# Mutating a nanobody against a DUF2958 domain-containing protein

The target is a DUF2958 domain-containing protein from an unclassified member of the Bacteroidota; the sequence may represent just one domain of it.

Target sequence: MKLISSEIQKRFREIGRQDVPNPIVVAKFFNPCGPGTWYATEYDETNQICFGYVTGLGYDEWGDFSIKELEALKCPPLGLPIERDLYTSERTITQHCPELKEEIERRQELRAIEFQQKQTRDQELDR

Starting nanobody (VHH): QVQLQESGGGLVQAGGSLRLSCAASGNDISDLTMGWYRQAPGKEREFVAAIKFGDRTKYADSVKGRFTISRDNAKNTVYLQMNSLKPEDTAVYYCASLLAGYWGQGTQVTVSS

This is the structural model for those sequences.
């Protein structure tokens, strides 16, 4: 099954890089026969590589994953392909994965601290 | 169908090293996500390491800095280099293509104190 439609590719281009703690999930893929869920937030169309949150593989991670690999899978026991969830656009990762709320809030807090420290240093340099 | 065969297990003293191999046959694994999992007696199987496209890697926190996953695509083989071994690393180690649902038979690693 083709996982990146022209409509989804257009949305990835419109949203672009998401340098924020709580990004929007543009596409969600899942194994219909068992574990594995991919929440894609960015897409490199040249290399067919997504960045996003991956769960269910014995570990959870923010990382890159290959659309070519996912499209080639025939998942046991029925040999079904990885599927795209047709209703995922425009929701944030914490809306999809509430278990991430604590970590995301921590990252947001750290960014606020870093921004304040930068402002303080910039004011000191202007002196 | 991918068939996976692990080798390289054995008995080693704490602080020692072992290198596990996972030879794949049937299909080319060079573009697949491959992993190592382990199961100690009476415990659930746990993730150890994975190698993804472009040789990107992921490690369990308990093995970071001590274990290194790699592969040789020309030999269709995945490796796990295990350094600074601890008794807690004692387990049967399995090579897997998790999403394809394929597992090797496992190789025993025993770390003595």

The target's site spanned strand residues (Trp38, Ile49, Glu61, Asp64, Phe65, Ser66), helical residues (Glu69, Leu70, Ala72) and loop residues including Leu57, Tyr59, Leu73 and Pro76. The nanobody met it with all three CDRs and part of its framework. Numbering is sequential along each chain and follows no antibody scheme.

Every structure and binding outcome here was computed, and none was measured in an experiment. Each round mutated the nanobody and compared the variant with the baseline, the best design up to that point.

## Round 1: Gly101→Ser

The Gly101→Ser variant was expected to bind more tightly than the starting design, and it became the baseline. In CDR3, glycine had only grazed the target's Pro76, while serine lightly touched Leu73 and Lys74 as well. Elsewhere, the nanobody's Leu32 gained packing against the target's Glu69, and its Leu98 against Trp38 and Glu69. Replacing a flexible glycine may have helped to settle the loop.

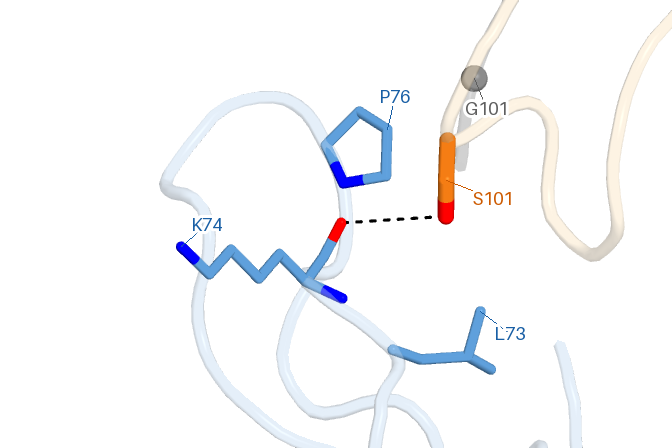
Gly101→Ser beside the target's Leu73, Lys74 and Pro76, with the old side chain gray, the new one orange and target residues blue. The close-ups each come from a single predicted structure, whose polar contacts are dashed; the text counts only contacts that most of the models share.

## Round 2: Lys52→Gly

Predicted engagement of the target fell steeply with Lys52→Gly, and the baseline stayed. This CDR2 lysine had formed a salt bridge with the target's Glu61 and a hydrogen bond to the backbone of Asp64. Glycine has no side chain to supply either, and the variant could not be placed reliably on the target.

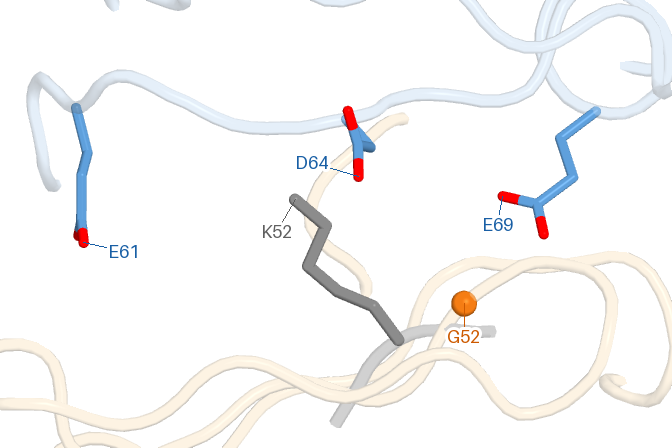
Lys52→Gly with the target's Glu61, Asp64 and Glu69.

## Round 3: Leu99→Arg

With Leu99→Arg applied, binding was presumably much reduced, so leucine was kept. From CDR3 it had packed against the target's Asn31, Trp38, Leu57 and Leu73, a largely hydrophobic patch. The arginine variant had no dependable binding geometry, plausibly because burying a charge there is costly.

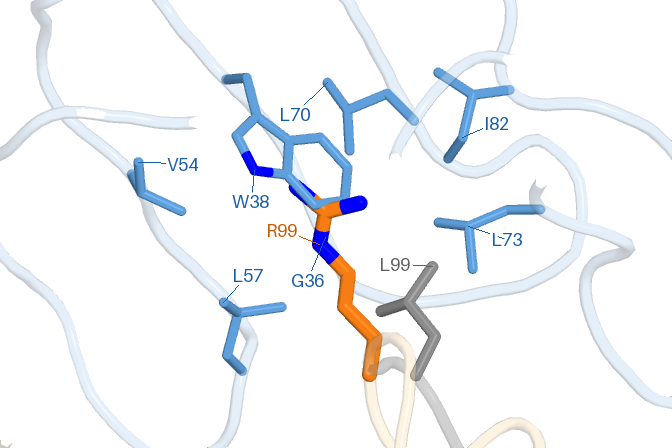
Leu99→Arg laid onto the baseline pose, among the target's Trp38, Leu57, Leu70, Leu73 and Ile82.

## Round 4: Ser101→Thr

For Ser101→Thr, modelled binding held about level, and serine stayed. Threonine, with its extra methyl group, rested against the target's Pro76, where serine had only brushed Leu73, Lys74 and Pro76. Either small hydroxyl-bearing side chain appeared to suit this position.

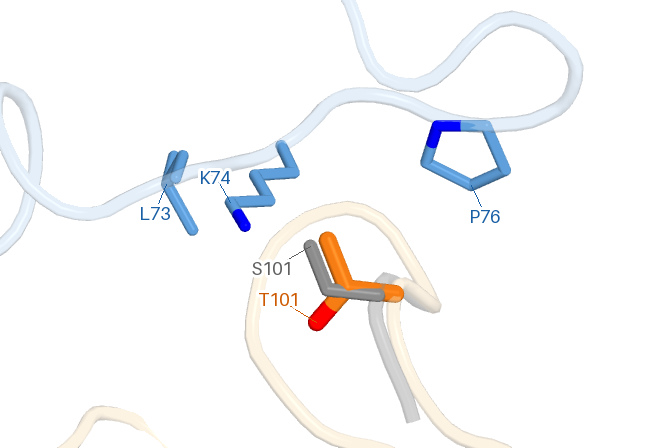
Ser101→Thr near the target's Leu73, Lys74 and Pro76.

## Round 5: Ala50→Gln

One would have expected the Ala50→Gln variant to bind more weakly than the baseline, and it was dropped. Like alanine, the CDR2 glutamine packed against the target's Tyr59, and it added a hydrogen bond to that residue. However, the nanobody's framework Tyr37 lost its hydrogen bond to the target's Leu57 backbone, and its Leu98 left Trp38. The longer side chain may have disturbed more than its new bond repaid.

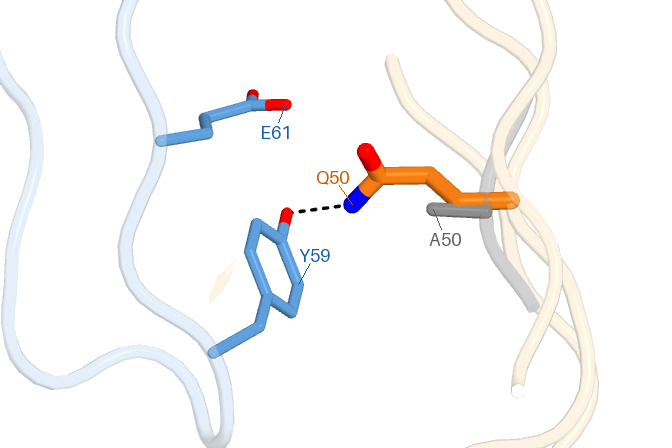
Ala50→Gln beside the target's Tyr59 and Glu61.

## Round 6: Ala100→Val

Computed engagement waned with Ala100→Val, which was not kept. Both alanine and valine made only glancing contact from CDR3 with the target's Pro76, so the contacts did not explain the decline.

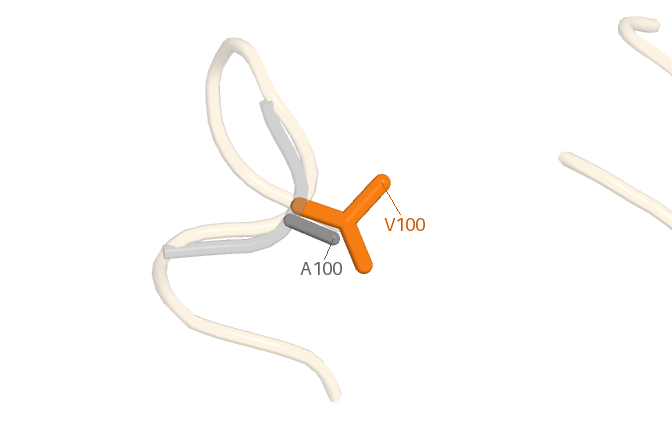
Ala100→Val, with no target residue close enough to be drawn.

## Round 7: Leu32→Ser and Ser101→Thr

With Leu32→Ser and Ser101→Thr applied, predicted binding was reduced, and neither was adopted. In CDR1, leucine had packed against the target's Glu69, which serine scarcely reached. Thr101 leaned on the target's Leu73 and Pro76. The nanobody's Leu99 gained contact with Glu69 and Leu70, but its Leu98 lost Trp38, Leu57 and Glu69. Since Ser101→Thr alone had been neutral, the likelier cause was Leu32→Ser, by itself or in combination.

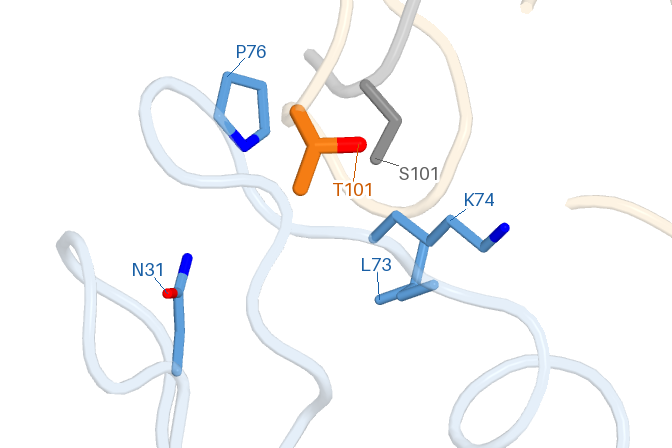
Ser101→Thr in the double mutant, with the target's Asn31, Leu73, Lys74 and Pro76.

## Round 8: Lys52→Asn

Lys52→Asn worsened modelled binding severely, and lysine stayed. Asparagine merely skimmed the target's Asp64, keeping neither the hydrogen bond to its backbone nor the salt bridge with Glu61. Polarity alone was apparently insufficient without lysine's reach and positive charge.

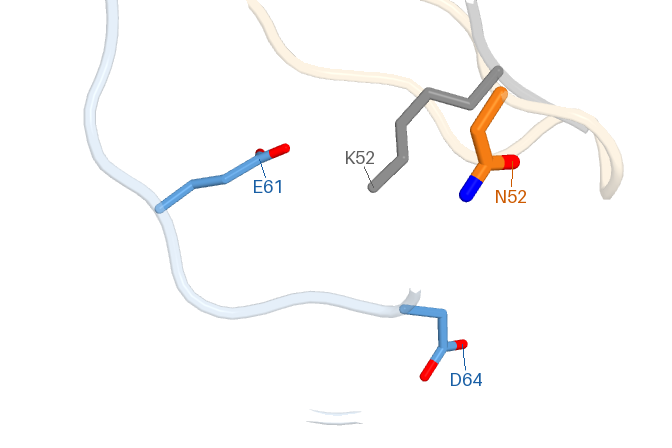
Lys52→Asn with the target's Glu61 and Asp64.

## Round 9: Lys52→His and Ala100→Phe

The variant carrying Lys52→His and Ala100→Phe was expected to bind far more weakly, and it was discarded. It settled into no credible pose. Histidine is shorter than lysine and mostly uncharged at neutral pH, making it a poor partner for the target's Glu61. That fitted the earlier results at position 52, although phenylalanine, replacing an alanine at the fringe of the target's Pro76, could also have contributed.

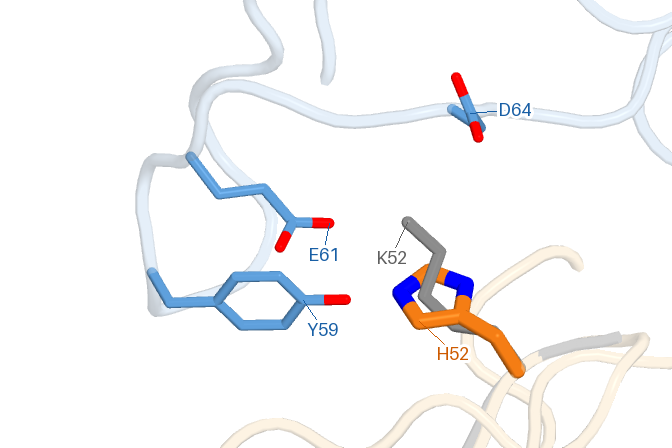
Lys52→His laid onto the baseline pose, near the target's Tyr59, Glu61 and Asp64.

## Round 10: Leu99→Ile and Ala100→Tyr

Predicted engagement persisted almost unchanged with Leu99→Ile and Ala100→Tyr, and the baseline stood. Ile99 kept leucine's packing against the target's Trp38 and Leu73, exchanging Asn31 and Leu57 for Cys75. Tyr100, like alanine, hardly met the target's Pro76. A hydrophobic replacement at 99 and a large ring at 100 were thus tolerated together, though their effects might have offset each other.

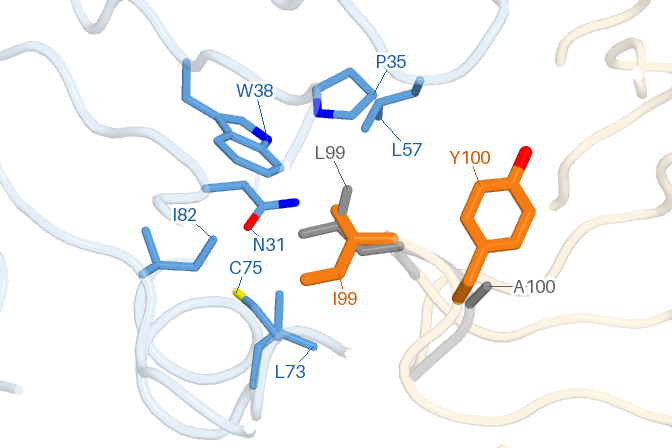
Leu99→Ile and Ala100→Tyr near the target's Pro35, Trp38, Leu57, Leu73 and Cys75.

## Round 11: Ala100→Gly

With Ala100→Gly applied, binding was presumably maintained, and alanine remained. The faint contact with the target's Pro76 survived, while the nanobody's Leu98 lost its packing against Trp38. Neither that packing nor alanine's methyl group seemed essential.

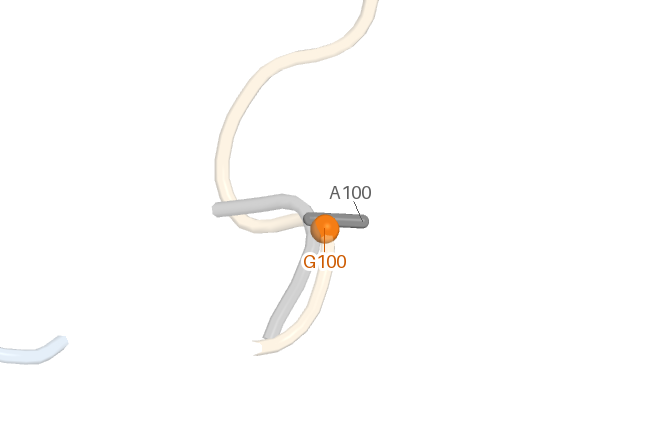
Ala100→Gly, with no target residue within drawing range.

## Round 12: Arg56→Asn

For Arg56→Asn, computed binding stayed about the same, so the baseline did not change. The CDR2 arginine had formed a salt bridge with the target's Asp64, whereas asparagine made no lasting contact. Unlike Lys52, this charge appeared dispensable, perhaps because an ion pair exposed to water contributes little.

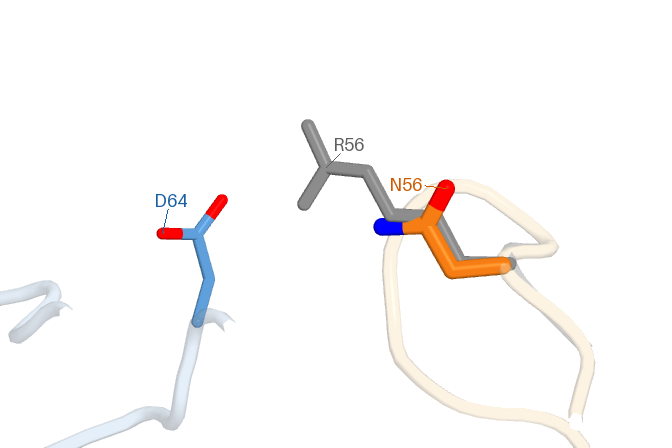
Arg56→Asn beside the target's Asp64.

## Round 13: Phe53→Pro

One would have expected weaker binding from the Phe53→Pro variant, which was set aside. The CDR2 phenylalanine had lain across the target's strand residues Ile49, Asp64, Phe65 and Ser66; proline packed only against Glu69. The nanobody also lost its Leu32 contact with Glu69, its Ala50 contact with Tyr59 and its Leu99 contact with Leu57. Losing the broad ring probably mattered, and proline may also have distorted the loop.

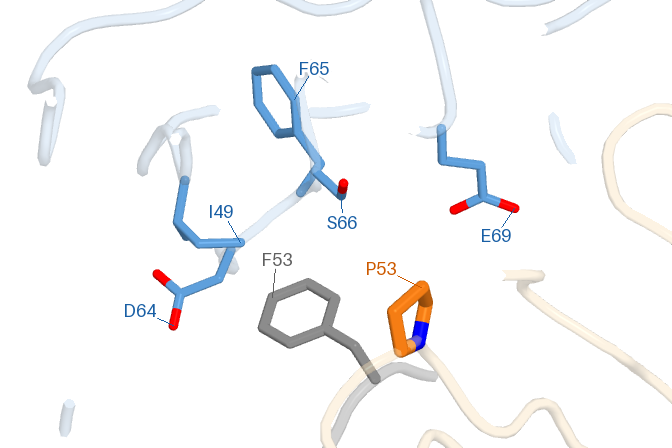
Phe53→Pro with the target's Ile49, Asp64, Phe65, Ser66 and Glu69.

## Round 14: Thr33→Val

Modelled engagement dropped sharply with Thr33→Val, so threonine was retained. In CDR1 it had hydrogen-bonded to the target's Glu69 through both backbone and side chain. The valine variant yielded no trustworthy complex. Valine has nearly the same shape but a methyl in place of the hydroxyl, which suggested that the hydroxyl's bond to Glu69 was critical.

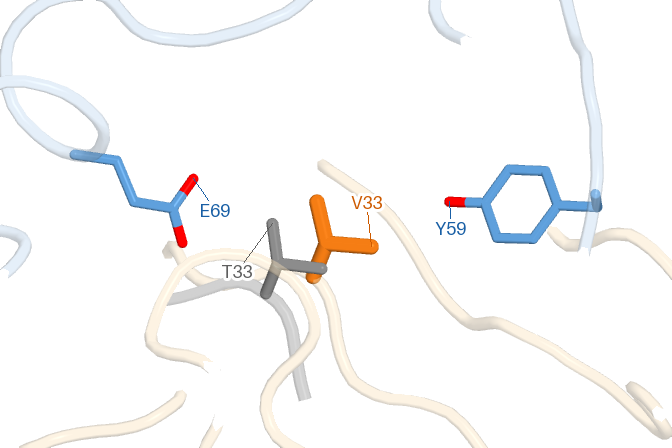
Thr33→Val with the target's Tyr59 and Glu69.

## Round 15: Phe53→Lys and Leu98→Phe

With Phe53→Lys and Leu98→Phe applied, predicted binding was greatly reduced, and both were dropped. No pose could be assigned with confidence. Lysine removed the ring covering the target's Ile49 and Phe65, while phenylalanine added bulk in CDR3 where leucine had fitted among the target's Trp38, Leu57, Glu69 and Leu73. Either mutation, or both, could have been responsible.

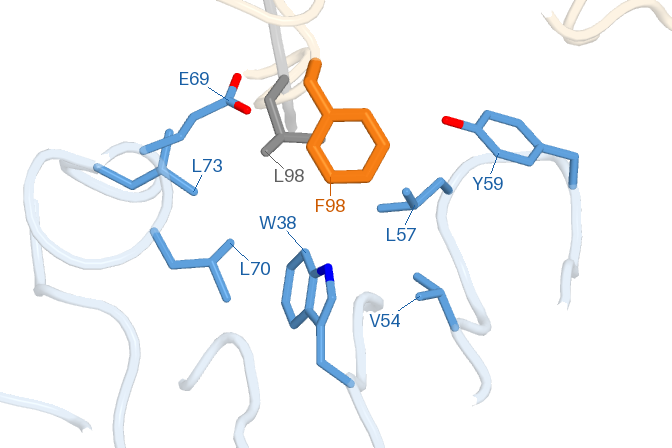
Leu98→Phe laid onto the baseline pose, among the target's Trp38, Leu57, Tyr59, Glu69 and Leu73.

## Round 16: Leu99→Tyr

Leu99→Tyr improved computed binding, and the variant became the baseline. Tyrosine kept leucine's contacts with the target's Trp38 and Leu57, and traded Asn31 and Leu73 for Phe65, Glu69 and Leu70. The large, uncharged ring probably filled this hydrophobic patch more fully.

Nearby contacts shifted too. The nanobody's Tyr37 gained packing against the target's Leu57, and its Ser101 against Pro35. Its Leu98 left Trp38 and Leu57 for Tyr59, with which its Ala50 lost contact.

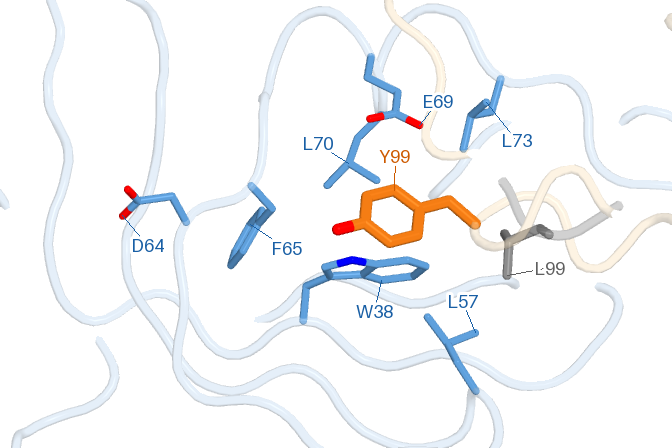
Leu99→Tyr among the target's Trp38, Leu57, Phe65, Glu69, Leu70 and Leu73.

## Round 17: Leu32→Ile and Thr33→Val

The variant with Leu32→Ile and Thr33→Val was expected to bind far more weakly than the baseline, and it was not kept. Both original residues had contacted the target's Glu69, leucine by packing and threonine by hydrogen bonding, and the variant's placement was uncertain. Thr33→Val alone had been as damaging on the earlier baseline, so the missing hydroxyl was a sufficient explanation, and little could be learned about Ile32.

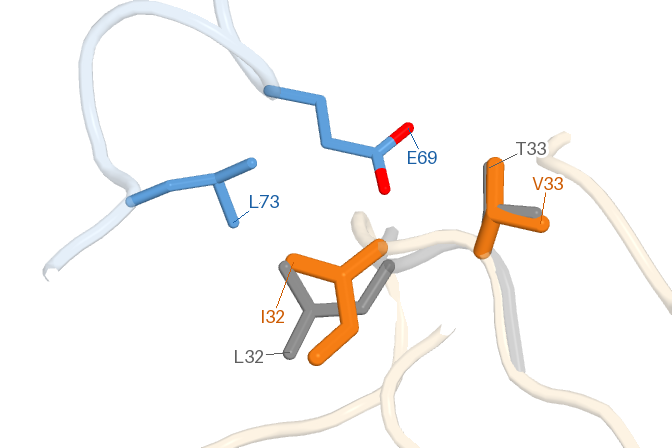
Thr33→Val and Leu32→Ile laid onto the baseline pose, near the target's Glu69 and Leu73.

## Round 18: Phe53→Arg

Predicted engagement declined with Phe53→Arg, and phenylalanine stayed. Arginine only grazed the target's Ile49 and Ser66, giving up the ring's packing against those residues and against Asp64 and Phe65. Despite the acidic Asp64 nearby, no salt bridge formed. This surface seemed to prefer a flat, nonpolar partner.

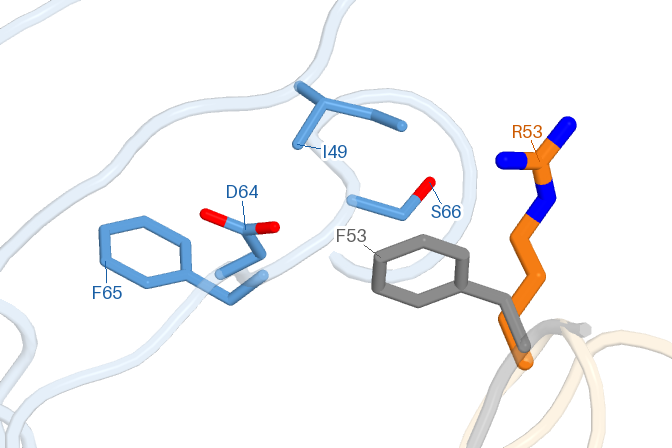
Phe53→Arg with the target's Ile49, Asp64, Phe65 and Ser66.

## Round 19: Asp31→Ile and Leu98→Ile

With Asp31→Ile and Leu98→Ile applied, binding was presumably enhanced, and both entered the baseline. In CDR1, aspartate had lightly touched the target's Glu69; isoleucine brushed Glu69 and Ala72 without bringing a like charge. Ile98 kept leucine's packing against the target's Tyr59 and added Leu57, while the nanobody's Ala100 came to rest on Leu73. Less repulsion and closer packing were both plausible causes, but neither mutation was tested alone.

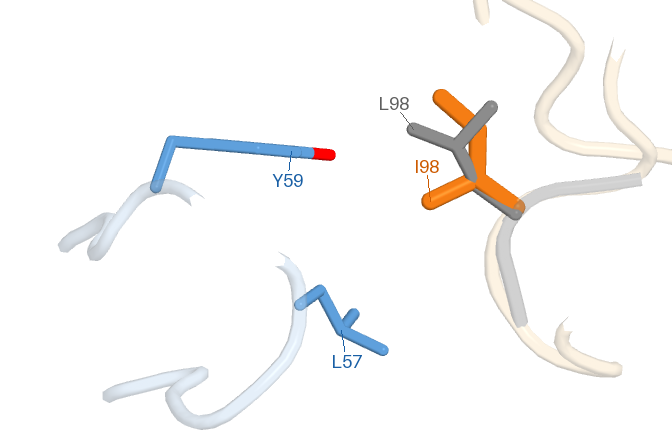
Leu98→Ile beside the target's Leu57 and Tyr59.

## The final design

The best design overall carried Asp31→Ile, Leu98→Ile, Leu99→Tyr and Gly101→Ser. It was predicted to bind far better than the starting nanobody, with a confidently modelled interface.

Final sequence: QVQLQESGGGLVQAGGSLRLSCAASGNDISILTMGWYRQAPGKEREFVAAIKFGDRTKYADSVKGRFTISRDNAKNTVYLQMNSLKPEDTAVYYCASIYASYWGQGTQVTVSS

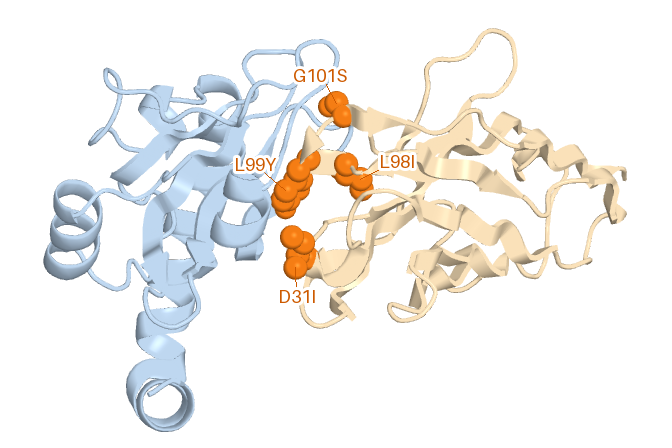
The whole final complex, with the target pale blue, the nanobody pale orange and the side chains that differ from the start shown as orange spheres.

## What the predictions favored

The predictions favored preserving two polar anchors on the nanobody. Position 33 needed a hydroxyl for the target's Glu69, and Lys52 offered the length and charge to reach Glu61 and the Asp64 backbone. Every variant that replaced either fared far worse, whereas Arg56 and its salt bridge could be spared.

Around these anchors, the models preferred hydrophobic packing. Phenylalanine at 53 suited the target's strand surface at Ile49 and Phe65, and tyrosine at 99 suited the patch formed by Trp38, Leu57, Phe65 and Leu70. Leucine or isoleucine served at 98, beside the target's Leu57 and Tyr59, although isoleucine was only tried together with Ile31. In the final model, the nanobody's framework Tyr37 still bonded to the Leu57 backbone, and its Phe47 and Lys58 packed against Tyr59.

Alanine at 50, alanine or glycine at 100, and serine or threonine at 101 were all compatible with predicted binding. The predictions argued against arginine at 53 or 99, proline at 53, glutamine at 50, valine at 100 and, less certainly, serine at 32.